The target is an ankyrin repeat protein from Phytophthora parasitica, or possibly one domain of it: MDGAAALGKLDLLKRLHSNIPEDCSNAAFVNAAANRHLNVLEWLYEFYLQRANPAEEIIRAAECGYMDIVRFLNRK

The starting design is a 70-residue minibinder: SPSPKQKAIAKRAKAAISKQVVKYKKKLDKLEAGEEDDDDDDEGATPESLKRTLKELKSIAKKFQNIINN

Predicted starting complex, target first:
């Protein structure tokens, strides 16, 4: 799941979630944030909230200048 | 109360946000002065949108500063 999150492949993430035991870590959240995949990050917050770490995710998004991601994470 | 690790993370976050404040303030100043680069406006930047973004960034930086100070 971490690689699919980095590549913004939400359909792949949904299939992995449905067919395989959960294998999501906070790395998937950071990867989505660092690569500006807001749709992936939104989905991860819905289904894997327990793995979220907003502060680390905000740092990565802010360093890259991704204001849409920073704004989303600030609401969390 | 925030731990020393949480404060260190907050310092990093504030620094990253502050760099974006400087960047957006420079862009706003150029637009208000009537200066336009030939750069593509991929951000959809207007003075109003930039002011809103700056307000949001400053609010976020303040939240992290409160963690640092606590």

The site is a mostly helical surface of the target running from Ala55 to Asn74. It combines nonpolar residues (Ala55, Ile58, Ile59, Ala62, Met67) with charged and polar ones (Glu56, Glu63, Arg71, Asn74).

The binder meets it with two helices. On the first, Ile9 rests against target Ala55, Arg12 and Ala13 against target Ile59, and Ile17 against target Ala62, while Arg12 also forms a salt bridge with target Glu56. On the second, Thr53 and Leu57 touch target Met67, the binder's own Glu56 pairs with target Arg71, Ile60 and Lys63 meet target Asn74, and Phe64 lies against target Ile58.

Structures and outcomes here are computed, not measured, with each effect reflecting how a model rates the interface. Each candidate is made from and compared with the working design, the best so far.

## Candidate 1

Problem: Binder Lys23, in the first helix, makes no lasting contact with the target. What does Lys23Arg do?

Solution: The candidate is predicted to bind better and becomes the working design. Arg23 has no consistent partner either, so the contacts do not explain the gain.

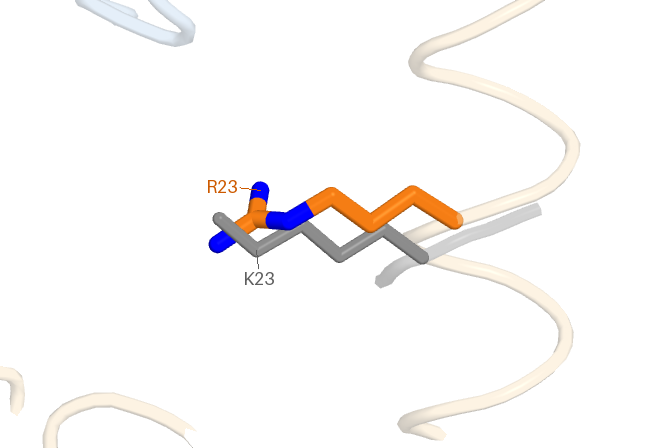
Lys23Arg, with the old side chain in gray and the new in orange; target residues, blue in close-ups, are too distant to be drawn here. These views use one predicted model apiece and draw its polar contacts as dashes; the text counts only contacts that most of the models share.

## Candidate 2

Problem: Binder Asp29 also sits in the first helix without a regular target partner. How does Asp29Ala fare?

Solution: It comes out about level in the prediction and is not kept. Ala29 likewise stays clear of the target. Alanine generally suits a helix better than aspartate, but no benefit shows here.

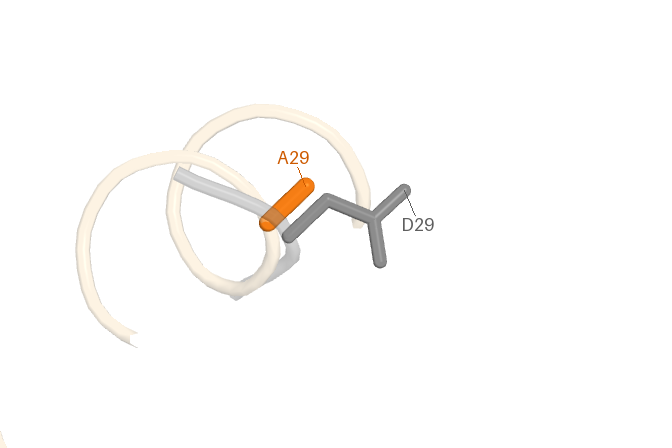
Asp29Ala, with no target residue near enough to draw.

## Candidate 3

Problem: Binder Glu36 lies in a loop and has no stable contact with the target. Does Glu36Pro change the prediction?

Solution: By the model, binding is about as likely as before, so Glu36 stays. Pro36 gains no contact, and the loop seems to tolerate both the lost charge and a stiffer backbone.

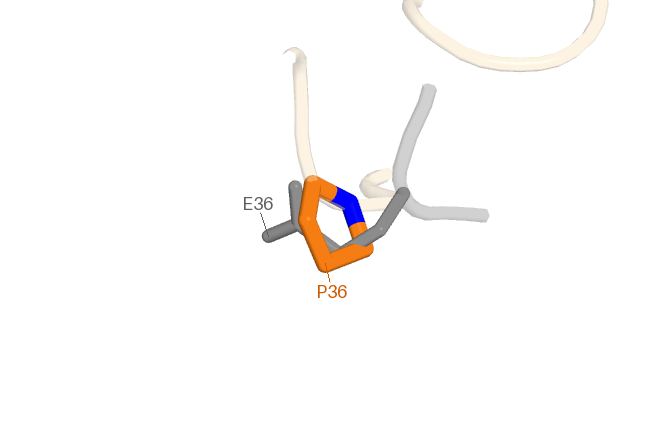
Glu36Pro, with no target residue within drawing range.

## Candidate 4

Problem: Binder Ile67, near the end of the second helix, does not consistently touch the target. What follows from Ile67Thr?

Solution: This candidate outperforms the working design in silico, and the edit is carried forward. Thr67 finds no regular partner, and binder Ala13 loses its contact with target Ile59. The contacts leave the gain unexplained, though a polar side chain may suit a position outside the interface.

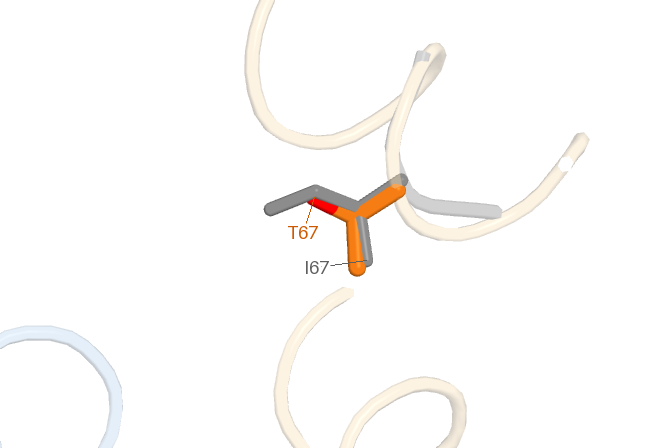
Ile67Thr, with no target residue close enough to show.

## Candidate 5

Problem: Binder Gln20, in the first helix, forms a hydrogen bond to the backbone of target Ala62. What happens with Gln20Phe?

Solution: The candidate is far less likely to bind, by the model, and is dropped. It cannot be placed reliably on the target, so its contacts are unknown. A rigid, nonpolar ring may fit poorly where a flexible amide meets the target's backbone.

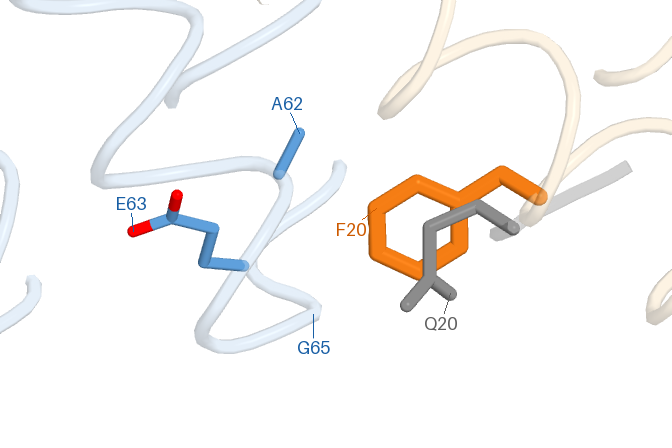
Gln20Phe beside target Ala62, Glu63 and Gly65.

## Candidate 6

Problem: Binder Ile60, in the second helix, rests against target Asn74. How does Ile60Leu compare?

Solution: It comes out far behind in the prediction, and Ile60 stays. Leu60 still touches target Asn74, but binder Phe64 loses a contact with target Ala55 that the working design has. Leucine matches isoleucine in size but branches farther from the backbone, and that change of shape may disturb neighbouring packing.

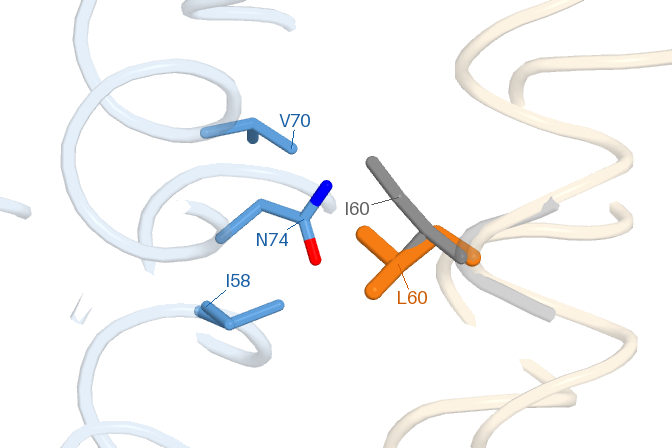
Ile60Leu among target Ile58, Val70 and Asn74.

## Candidate 7

Problem: Binder Glu56, in the second helix, lies against target Arg71 and forms a salt bridge with it. What is the effect of Glu56Ser?

Solution: The candidate is predicted to bind far worse and is set aside. The model finds no dependable arrangement for the complex. Serine is short and neutral, so losing both reach and a charge complementary to the arginine is a plausible cause.

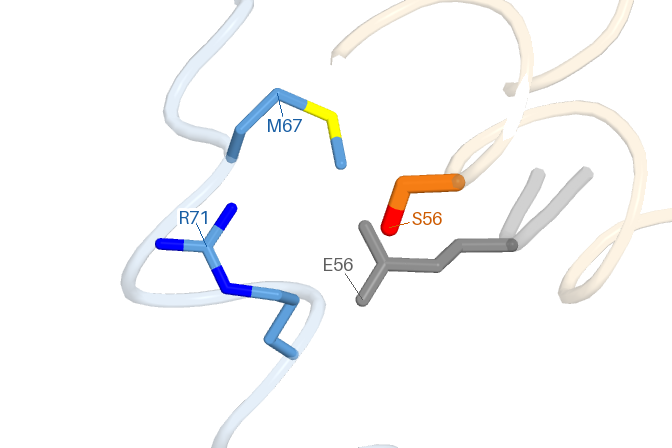
Binder edit Glu56Ser near target Met67 and Arg71.

## Candidate 8

Problem: With binder Glu56 still paired to target Arg71, what does Glu56Thr do?

Solution: It underperforms by a wide margin in silico, so the glutamate remains. Thr56 touches target Met67 in place of Arg71. Binder Ile17 shifts from target Ala62 to Ile58, and binder Ala13 regains target Ile59. Serine and threonine both remove the negative charge, which suggests that the salt bridge matters more than this new packing.

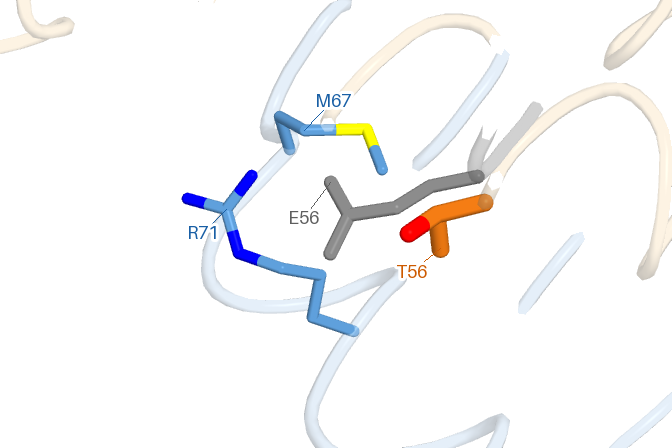
Binder edit Glu56Thr with target Met67 and Arg71.

## Candidate 9

Problem: Binder Ile9, in the first helix, touches target Ala55 and Glu56 in the working design. How does Ile9Trp fare?

Solution: By the model, binding becomes much less likely, and the edit is discarded. No trustworthy placement emerges from which to read contacts. Tryptophan's double ring is probably too bulky for the space against the target helix.

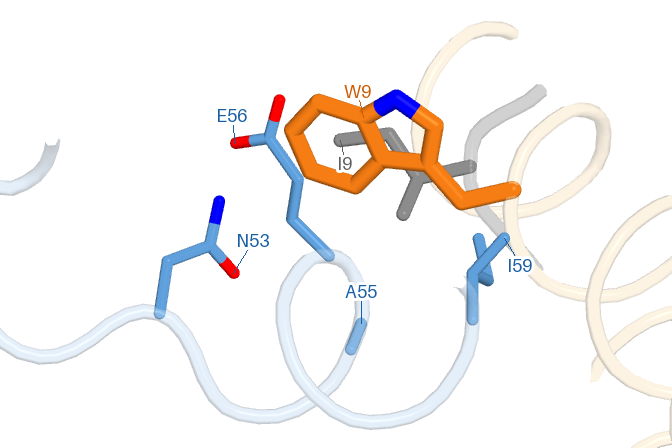
Ile9Trp near target Asn53, Ala55, Glu56 and Ile59.

## Candidate 10

Problem: Binder Arg23, in the first helix, has no regular partner on the target. What comes of Arg23Met?

Solution: The candidate is predicted to bind worse, so Arg23 is retained. Met23 makes no lasting contact, although binder Ala13 again touches target Ile59. The contacts do not account for the decline. Since arginine is favored over both lysine and methionine, its broad, charged tip may help indirectly.

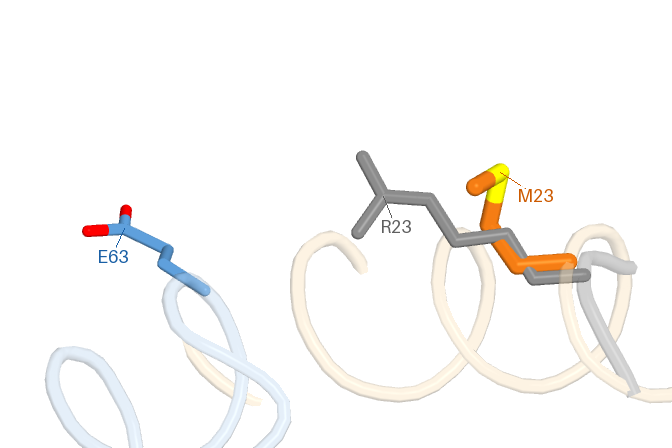
Arg23Met with target Glu63.

## Candidate 11

Problem: Binder Ile60 continues to sit against target Asn74. What does the model make of Ile60Ala?

Solution: This candidate falls far behind in the prediction and is not adopted. Its position on the target is uncertain. Alanine probably leaves a gap, and together with the leucine result this suggests that the position needs both the bulk and the shape of isoleucine.

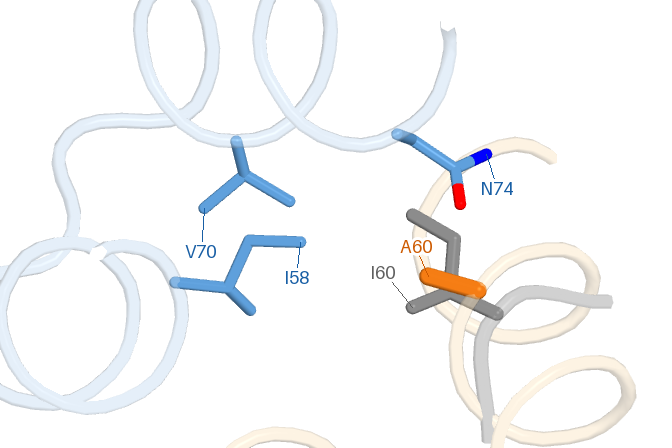
Ile60Ala among target Ile58, Val70 and Asn74.

## Candidate 12

Problem: Binder Arg12, in the first helix, forms a salt bridge with target Glu56 and leans on target Ile59. What happens with Arg12Asn?

Solution: Predicted binding is essentially unchanged, and Arg12 stays. Asn12 loses the salt bridge and only grazes target Ile59. This charge pair appears to contribute little, perhaps because water competes well for both partners.

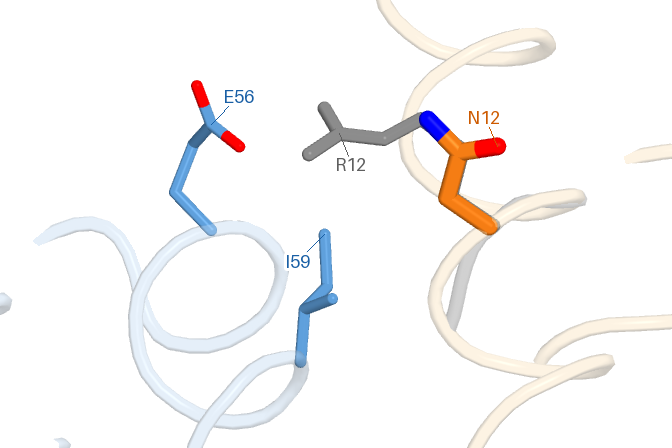
Arg12Asn opposite target Glu56 and Ile59.

## Candidate 13

Problem: Binder Ile9 still lies against target Ala55 and Glu56. How does Ile9Thr compare?

Solution: It comes out ahead in the prediction and joins the working design. Thr9 preserves those contacts and adds a hydrogen bond to target Glu56. Threonine is compact, branches like isoleucine and offers a hydroxyl to its acidic neighbour, which likely suits a spot where tryptophan seems too large.

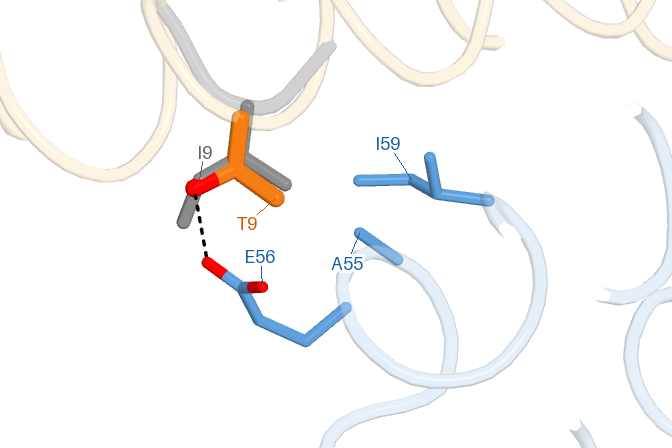
Ile9Thr beside target Ala55, Glu56 and Ile59.

## Candidate 14

Problem: With Thr9 in place, binder Arg12 keeps its salt bridge to target Glu56 and its contact with target Ile59. What does Arg12Ser do?

Solution: The two designs perform about equally in silico, so the working design stands. Ser12 touches target Ile59 without a salt bridge, again suggesting that the charge is dispensable here.

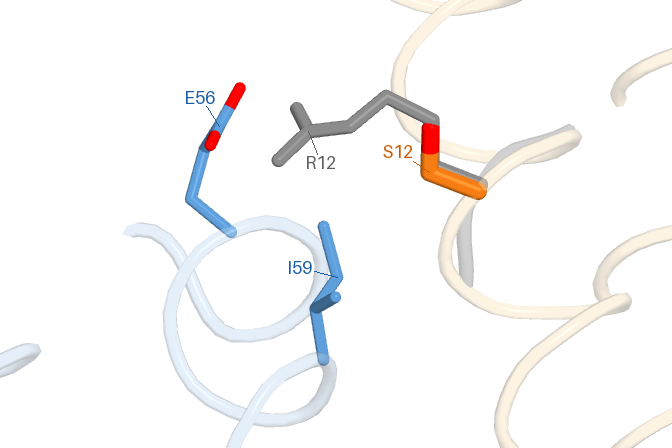
Arg12Ser opposite target Glu56 and Ile59.

## Candidate 15

Problem: Binder Arg12 touches target Ile59 and now shares target Glu56 with binder Thr9. How does Arg12Asn fare in this setting?

Solution: It is about as likely to bind as the working design, by the model, and is not kept. Asn12 rests against target Ile59, and binder Gln20 gains a hydrogen bond to the backbone of target Glu63. Position 12 seems to accept polar side chains of quite different lengths.

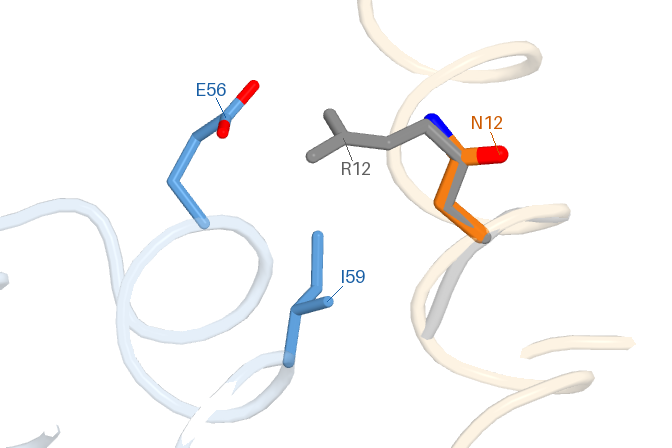
Arg12Asn with target Glu56 and Ile59.

## Candidate 16

Problem: Binder Phe64, in the second helix, covers target Ala55 and Ile58. What follows from Phe64Met?

Solution: Predicted binding is much worse, and Phe64 remains. Met64 has no consistent hold on the target. Binder Thr53 loses a hydrogen bond to target Arg71, while binder Lys63 gains one to the backbone of target Asn74. Although methionine is nonpolar, its flexible chain probably cannot replace the broad face of a ring.

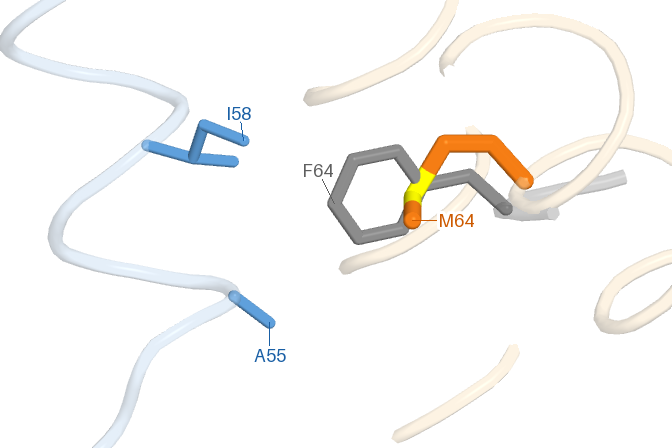
Phe64Met near target Ala55 and Ile58.

## Candidate 17

Problem: Binder Tyr24, in the first helix, just brushes target Met67. What is the effect of Tyr24Val?

Solution: The prediction is roughly a tie, so Tyr24 stays. Val24 has no regular target contact, binder Ala16 gains one with target Glu63, and binder Gln20 loses its hydrogen bond to target Ala62. These shifts may cancel, or each may matter little, which would point to bulk as the trouble with Gln20Phe.

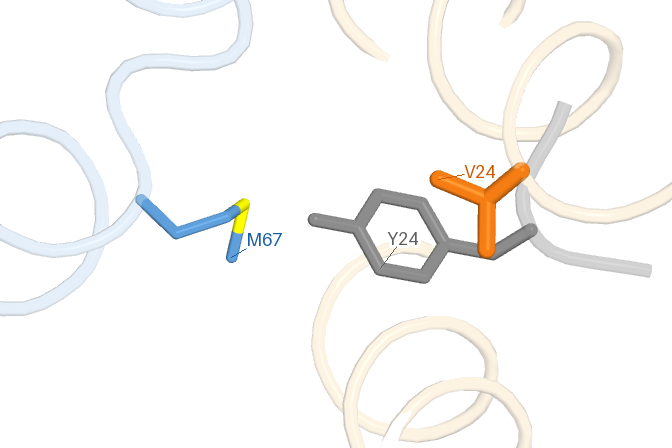
Tyr24Val with target Met67.

## Candidate 18

Problem: Binder Phe64 still lies across target Ala55 and Ile58. What happens with Phe64Tyr?

Solution: The candidate is predicted to bind about equally well, and Phe64 is retained. Tyr64 touches the same target residues. Set beside the methionine result, this suggests that the aromatic ring is what counts and that there is room for a hydroxyl.

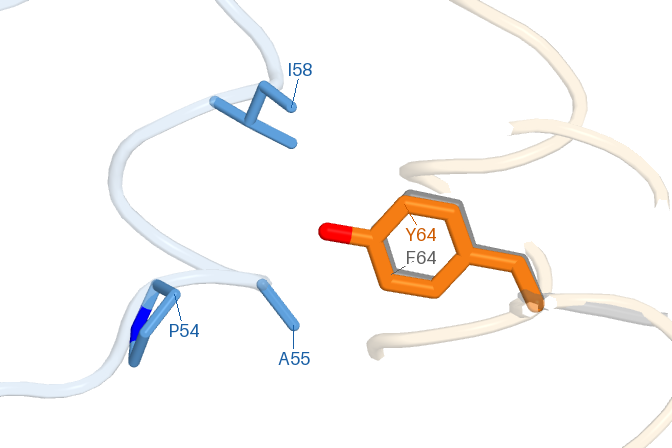
Phe64Tyr beside target Pro54, Ala55 and Ile58.

## The final design

The best design carries Ile9Thr/Lys23Arg/Ile67Thr. It is predicted to bind far better than the starting design, and the model is confident of its interface.

Its sequence is: SPSPKQKATAKRAKAAISKQVVRYKKKLDKLEAGEEDDDDDDEGATPESLKRTLKELKSIAKKFQNTINN

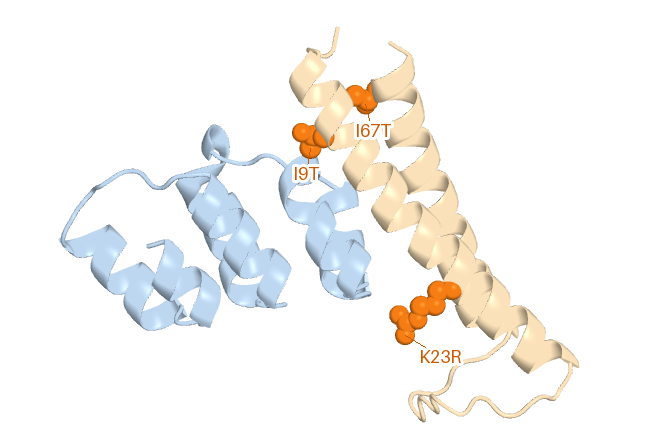
The whole final complex, with the target in pale blue, the binder in pale orange and the side chains that differ from the start as orange spheres.

## What this target wants

On the binder's second helix, the predictions favor glutamate at position 56 to pair with target Arg71, isoleucine at 60 against target Asn74, and an aromatic ring at 64 over target Ala55 and Ile58. Binder Thr53, Leu57 and Lys63 complete this face, although no edit tests them.

On the first helix, they favor a compact hydrogen-bond donor, threonine, at position 9 beside target Glu56, and glutamine over phenylalanine at 20 near the backbone of target Ala62. Binder Ala16 and Ile17, also untested, supply nonpolar contacts with target Ile59 and Ala62. Binder position 12 accepts asparagine or serine despite the lost salt bridge, and positions 24, 29 and 36 tolerate the edits tried. Binder Arg23 and Thr67 are preferred for reasons the contacts do not reveal.

The predictions argue against large rings at binder positions 9 and 20, methionine in place of Arg23 or Phe64, short neutral side chains at 56, and either leucine or alanine at 60.